Swapping residues in an antibody Fv against Immunity protein 8

The target is Immunity protein 8: MKANLKALWSDHFLLEEFAPPENDNFSLWIELSIGVHDEEGADYFRVQICTPEWLCKHQWVPELMRHTLLVRKYDLDEIQKTIIDYIDQCEGDDWMEIAQKLSRVFAWEYEDYQA

The starting Fv, with its heavy chain (HC) and light chain (LC) each numbered sequentially: VH: DVQLQESGPSLVKPSQTLSLTCSVTGDFLTYEAWSWIRKFPGNRLEYMGYVSDDGYTRYNPSLKSRISITRDTSKNQYYLDLNSVTTEDTATYYCANFGAIYWGQGTLVTVSA VL: DIVLTQSPATLSVTPGNSVSLSCRASQSIIAGLHWYQQKSHESPRLLIKATRLIGSGIPSRFSGSGSGTDFTLSINSVETEDFGMYFCQQFYSSSVTFGGGTKLEIK

Co-folded model of the target and the binder:
């Protein structure tokens, strides 16, 4: 069973039009819709996209880094490819197994769910 | 928490320019794009367009060259100018963020001689 | 552009009953459909974000579902404060459009 990226967006601006004033100094969260390949259902995930310069200016105390993709510049095609490449590695017997693998990297909407 | 408040005239004459201001306060993302939305009599909603943090704009094609959305980052204010208004522009005007998660209270603008 | 068709235009319901409101898109929408409630003399209020994510402070009797072109807002056990207008909105890519609305009124 394989997954694929269904959608990638932000509620705050159009990702294709994002133009940070400093191409090496930004941070944003993006929303991901990921579901089983060839099925219409999807779960929601989030990931922070940021640059090393942004971290240097804003991360002054020790902090465990989770659900973060580091980039040197804003390049939506490269970001999307990196996300898709990881999704393609997350195979499993059912969706729960796949989603747990995805949640190692992306912030899954059910990340702390316990049955 | 984000708060938006529209301000401007409630009555505008035909052929004049409708000018409104949206003031934004509270916690919001640095790169937020801000939009204008209007509701006509009869409850139809229309997304008019938005302005990004860097000044890029995108407008509803139905409004074409009549509309201008601008910003003043130092005041956290965003502006709507709608030129050459007619009575068909009578509506309640809302400012909202790009994703329409946050809405202002709305201001009714009547276009009448 | 994506056209959103809401049905019915008006829905009369007795409080305590459950209802479903329909929004149909002219093209497939994967994750950008939102639902809003607007009561008389109030601003639209986000109910459901991205098809099924319940908005902040929204009662659990509201739920959203659907995929592709067919989307549904469900209200389980309608309460008197639920009467008003309901709009769907697609918000994906460079196109932003609203449905024509469904009026929910007391039977």
């Amino acid at each position: 069973m394989k997954a694929n990226l269904k959608a990638l967006w932000s509620d705050h601006f159009l990702l294709e039009e994002f133009a940070p004033p400093e191409n090496d100094n930004f941070s944003l969260w993006i929303e991901l819709s990921i579901g089983v390949h060839d099925e219409e259902g999807a779960d929601y995930f989030r990931v922070q996209i940021c640059t090393p310069e942004w971290l240097c200016k804003h991360q002054w105390v020790p902090e465990l880094m989770r659900h973060t993709l580091l980039v040197r510049k804003y390049d939506l095609d490269e970001i999307q490819k990196t996300i898709i490449d990881y999704i393609d590695q997350c195979e499993g017997d059912d969706w729960m197994e796949i989603a747990q693998k995805l949640s190692r990297v992306f912030a899954w909407e059910y990340e702390d769910y316990q049955a | 928490d984000v708060q938006l408040q529209e301000s401007g005239p409630s009555l505008v004459k035909p052929s004049q320019t409708l000018s409104l201001t949206c003031s934004v306060t509270g916690d919001f993302l640095t790169y937020e794009a801000w939009s204008w939305i209007r509701k006509f009599p009869g409850n139809r909603l229309e997304y008019m367009g938005y302005v990004s943090d860097d000044g890029y704009t995108r407008y509803n094609p139905s409004l074409k060259s009549r509309i201008s959305i601008t910003r003043d980052t130092s005041k956290n204010q965003y502006y709507l100018d709608l030129n050459s208004v007619t009575t068909e522009d009578t509506a309640t005007y809302y400012c909202a963020n790009f994703g329409a998660i946050y809405w202002g209270q709305g201001t009714l603008v009547t276009v009448s001689a | 552009d994506i056209v959103l068709t809401q049905s019915p235009a008006t829905l009369s319901v007795t409080p305590g009953n459950s209802v479903s409101l329909s929004c149909r898109a002219s093209q497939s929408i994967i994750a950008g459909l939102h639902w809003y409630q607007q009561k008389s003399h109030e601003s639209p209020r986000l109910l459901i974000k991205a098809t099924r994510l319940i908005g902040s402070g929204i009662p659990s009797r509201f739920s959203g579902s659907g995929s592709g072109t067919d989307f549904t807002l469900s209200i389980n056990s309608v309460e008197t404060e639920d009467f008003g207008m309901y709009f769907c909105q697609q918000f994906y890519s460079s196109s932003v459009t609203f449905g024509g609305g469904t009026k929910l009124e007391i039977k």

All structures here are computer models, and all effects on binding are predicted from them rather than measured.

1. So here's the deal with the HC S52N variant: it is predicted to bind the target far better. The serine, in CDR-H2, has no steady contact, whereas asparagine hydrogen-bonds to target E17. Its amide reaches farther than a hydroxyl, which likely lets it join HC Y50, Y56 and R58 around that glutamate. Elsewhere, HC Y31 picks up target F26 and LC F91 settles against target W9, so the gain may extend beyond the new bond. This becomes the working design.

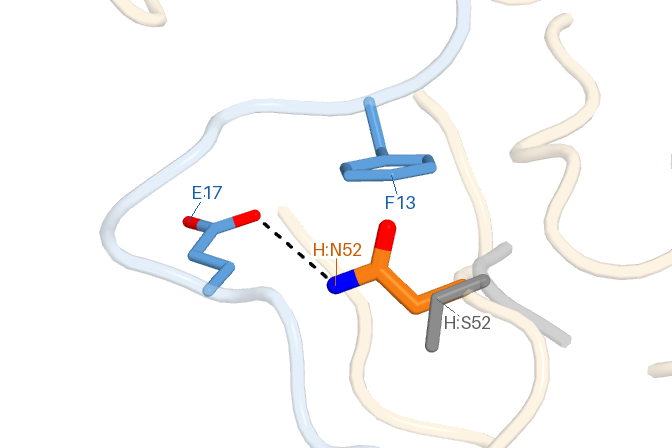
HC S52N beside target F13 and E17, with the old side chain in gray, the new one in orange and target residues in blue. The close-ups each come from a single predicted structure, whose polar contacts are dashed; some don't hold up in repeat predictions, and the text doesn't count them.

2. The LC T51A variant is expected to bind about as strongly as the working design. This CDR-L2 threonine only grazes target Y44, and alanine makes no lasting contact, so there seems to be little to lose. The threonine stays.

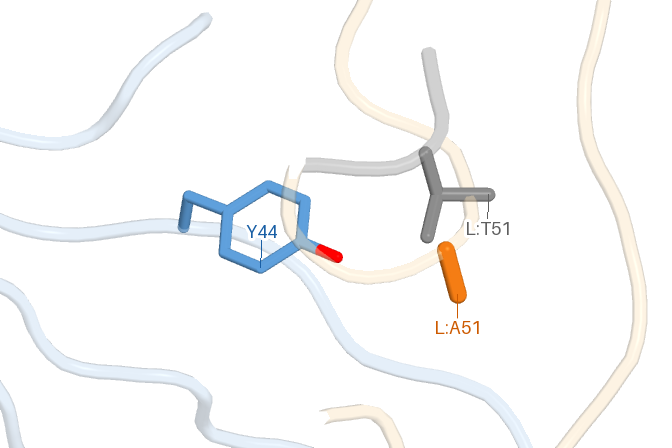
LC T51A near target Y44.

3. With HC G99N, the binder is predicted to grip the target better. The CDR-H3 glycine meets target D11 through a backbone-to-backbone hydrogen bond. Asparagine both hydrogen-bonds to D11 and packs against it, and a small, neutral hydrogen-bond donor is a plausible partner for this acidic loop residue. The gain comes even though HC Y31 leaves target F26 and LC R52 loses its salt bridge to target D43. The swap is carried forward.

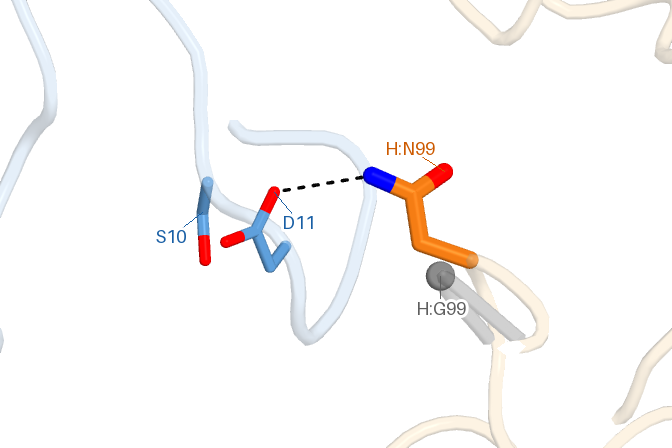
HC G99N with target S10 and D11.

4. HC E32Q, placed in the working design, leaves predicted binding about where it was. The CDR-H1 glutamate hydrogen-bonds to target H12 and rests against it. Glutamine keeps the bond without the packing, which suggests that the negative charge is dispensable. The swap is not adopted here.

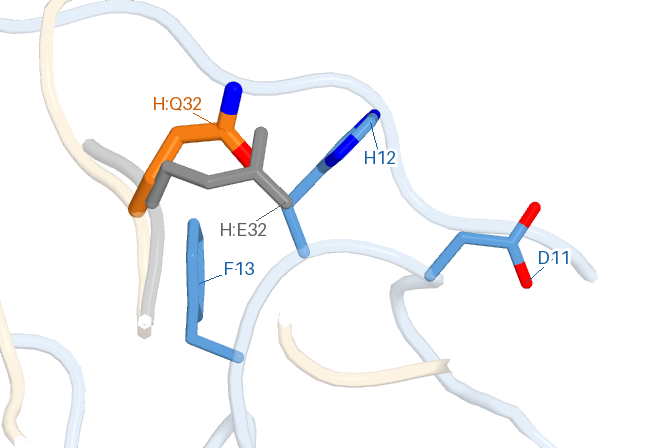
HC E32Q with target D11, H12 and F13.

5. Where HC Y56W is made, the computed affinity slips. Both rings pack against target E17 from CDR-H2, so the contacts do not explain the drop. The bulkier indole may fit less comfortably among the side chains around that glutamate. Tyrosine is retained.

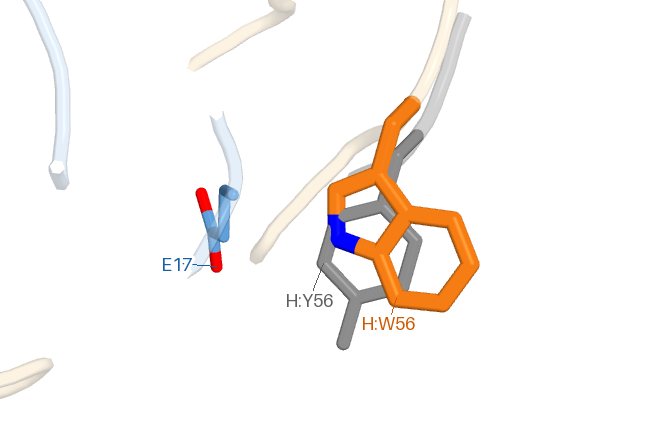
HC Y56W beside target E17.

6. Here's the deal with HC E32Q + LC A31V + LC G32K: it is predicted to bind better. In CDR-L1, valine keeps the alanine's contacts with target W9 and Y44 while offering more nonpolar surface. Lysine replaces a glycine that had no stable contact, lying against W9 and hydrogen-bonding to the backbone of target L8. Its long stem suits an aromatic face, and its amine suits a backbone carbonyl. LC I30 also gains target A7, and LC A50 gains W9, while HC Q32 merely brushes target H12 and F13. Since HC E32Q alone changed little, the LC pair is the likelier source of the gain, though their shares cannot be separated. All three swaps enter the working design.

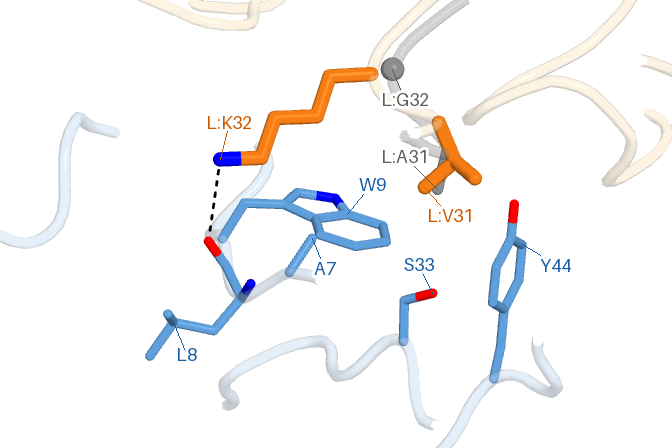
LC A31V + G32K with target A7, L8, W9, S33 and Y44.

7. The HC Y31L variant is predicted to bind less strongly. In the working design, this CDR-H1 tyrosine lies against target F13, F18 and A19 and hydrogen-bonds to the backbone of target E17. Leucine keeps F18 and finds target P21, but gives up the rest. HC L29 also leaves target H12, and HC N52 loses its bond to E17. Nonpolar bulk apparently cannot stand in for a ring tipped with a hydroxyl, and the swap is dropped.

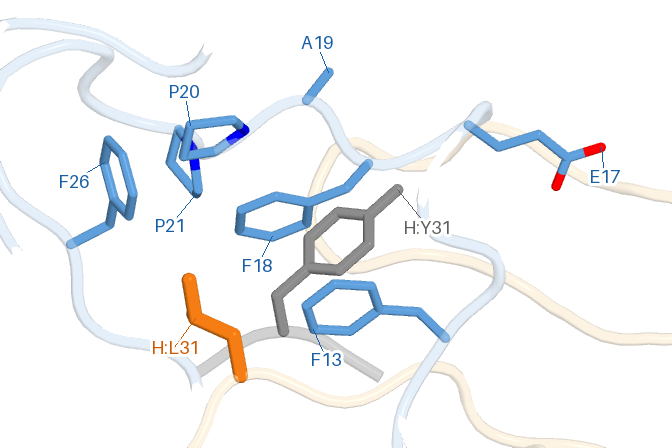
HC Y31L among target F13, E17, F18, A19, P20, P21 and F26.

8. With HC A33S + LC R52S + LC I54L, the modelled grip on the target is worse. LC R52, in CDR-L2, forms a salt bridge with target E109, packs on target Y44, and hydrogen-bonds to target Y110 and the backbone of target A42. Serine, short and uncharged, manages only a hydrogen bond to Y44. HC position 33 keeps its contacts, and LC position 54 has no steady ones with either residue. HC L29 also lets go of target H12, and LC V31 of Y44. Losing the arginine is the likeliest cause, but this variant cannot isolate it. None of the swaps is kept.

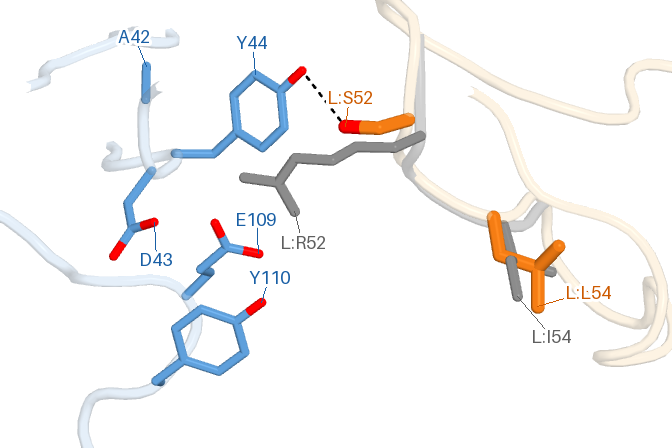
LC R52S + I54L with target A42, D43, Y44, E109 and Y110.

9. HC A33S, made alone in the working design, leaves computed binding essentially unchanged. Like alanine, serine at this CDR-H1 position packs on target F13 and bonds backbone to backbone with target H12. HC N99 shifts its hydrogen bond to the backbone of target D11, and HC L29 again leaves H12, at no evident cost. This strengthens the suspicion that LC R52S caused the previous drop. Alanine stays.

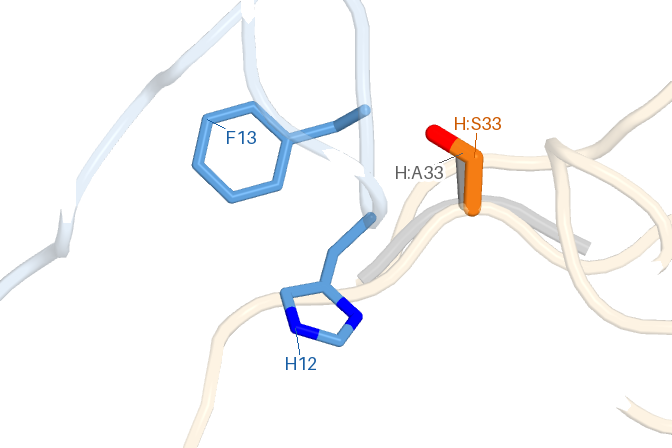
HC A33S with target H12 and F13.

10. Where HC I101L is made, predicted affinity is preserved. Both isomers rest against target D11 from CDR-H3, so this contact seems indifferent to where the side chain branches. The working design keeps isoleucine.

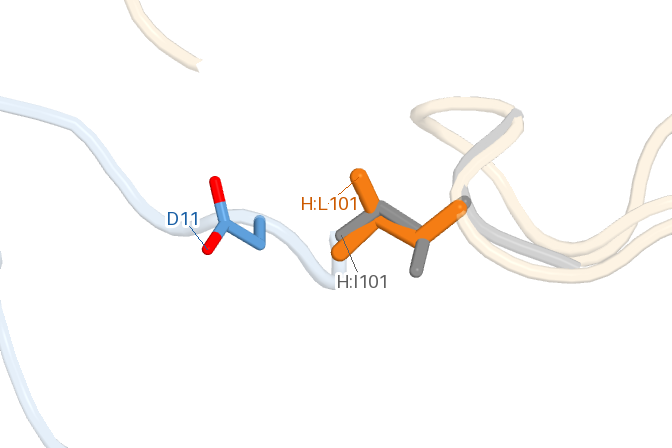
HC I101L beside target D11.

11. Here's the deal with the HC Y31I variant: it is expected to bind far worse. Isoleucine gives up all the tyrosine's contacts with target F13, E17, F18 and A19, and sits against target H12 instead. HC Q32 now packs on F13 and F18, but H12 loses its backbone bond to HC A33 and its packing with HC L29 and F98. Together with the leucine result, this suggests that tyrosine seats CDR-H1 in a way these aliphatic residues cannot. Branching close to the backbone may add to isoleucine's difficulty. The tyrosine remains.

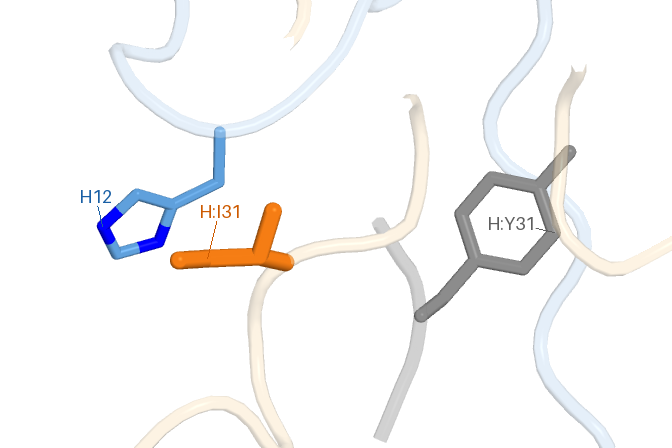
HC Y31I near target H12, with the old binder laid onto the new pose.

12. The LC T51A variant, now made from the current working design, is predicted to bind about as strongly. This time threonine and alanine both skim target Y44, again suggesting a peripheral position. The swap is set aside.

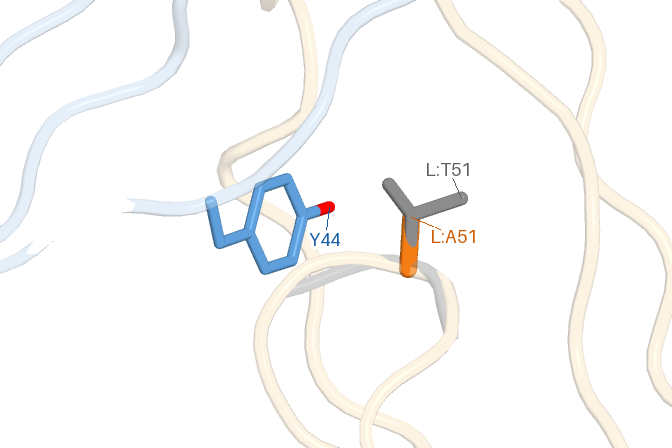
LC T51A next to target Y44.

13. With LC A50S, the predicted grip is about the same. Serine at this CDR-L2 position keeps the packing and backbone hydrogen bond with target Y44 but loses touch with target W9. That contact may be expendable because LC V31, K32 and F91 also cover the tryptophan. Alanine is retained.

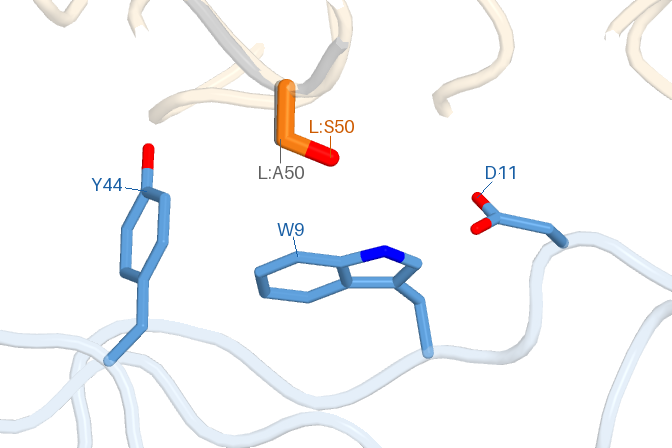
LC A50S with target W9, D11 and Y44.

14. HC R58T, placed in the working design, leaves modelled binding roughly where it was. The CDR-H2 arginine forms a salt bridge with target E17, which threonine hardly reaches. A salt bridge can be worth little when water competes for both charges, and here HC Y50 and N52 may already satisfy the glutamate. The working design is unchanged.

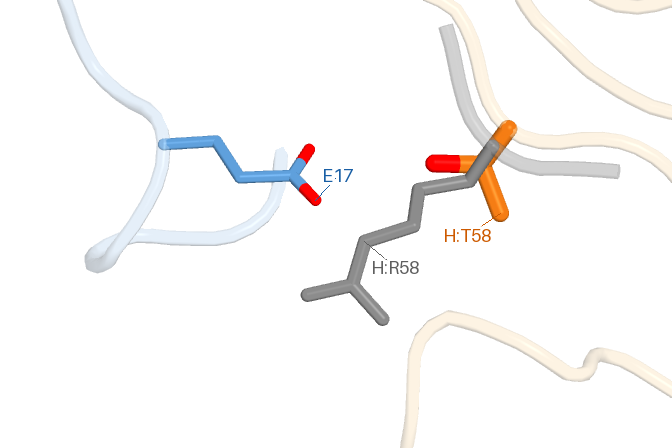
HC R58T near target E17.

15. Where HC N97V + LC I30V + LC S94W is made, the expected affinity holds about steady. In CDR-H3, asparagine grazes target D11, and valine grazes both D11 and target H12. In CDR-L1, the shorter valine keeps target K6 but loses target A7. In CDR-L3, tryptophan packs on target L14, which serine scarcely touched. Small gains and losses may cancel, or each swap may matter little. None is carried forward.

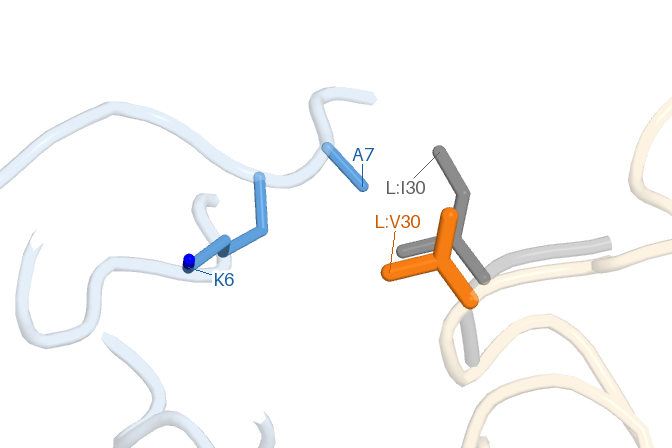
LC I30V with target K6 and A7.

The best design overall is the one from variant 6, carrying HC E32Q + S52N + G99N and LC A31V + G32K. It is predicted to bind far better than the start, with a confidently modelled interface.

Its sequence is: VH: DVQLQESGPSLVKPSQTLSLTCSVTGDFLTYQAWSWIRKFPGNRLEYMGYVNDDGYTRYNPSLKSRISITRDTSKNQYYLDLNSVTTEDTATYYCANFNAIYWGQGTLVTVSA VL: DIVLTQSPATLSVTPGNSVSLSCRASQSIIVKLHWYQQKSHESPRLLIKATRLIGSGIPSRFSGSGSGTDFTLSINSVETEDFGMYFCQQFYSSSVTFGGGTKLEIK

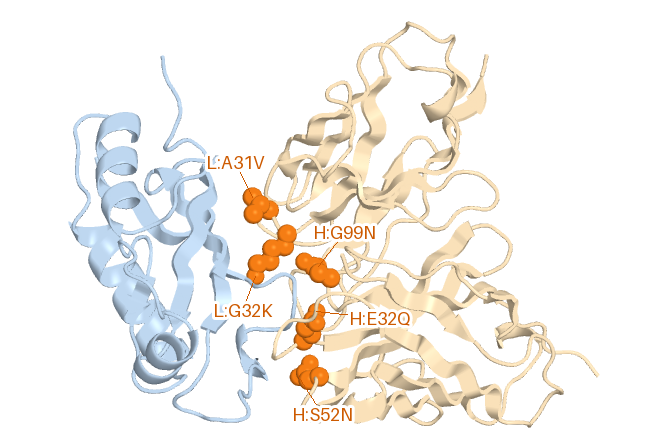
The final complex, with the target in pale blue, the binder in pale orange and the side chains that differ from the start as orange spheres.

For this target, the predictions favor short, neutral hydrogen-bond donors facing the acidic residues: asparagine at HC 52 for target E17, and at HC 99 for target D11. They favor tyrosine at HC 31, against target F13 and F18, and a small residue at HC 33, whose backbone pairs with target H12. Around target W9 and Y44, they favor valine and lysine together at LC 31 and 32. A long, positive arginine at LC 52, reaching target E109 and Y110, also appears important, though it was never changed alone. HC Y50, HC F98 and LC K49 contact the target too, but went untested.

The models argue against leucine and especially isoleucine at HC 31, tryptophan at HC 56, and probably serine at LC 52. They tolerate the swaps tried at HC 32, 33, 58 and 101 and at LC 50 and 51, although none of these alone improves predicted binding.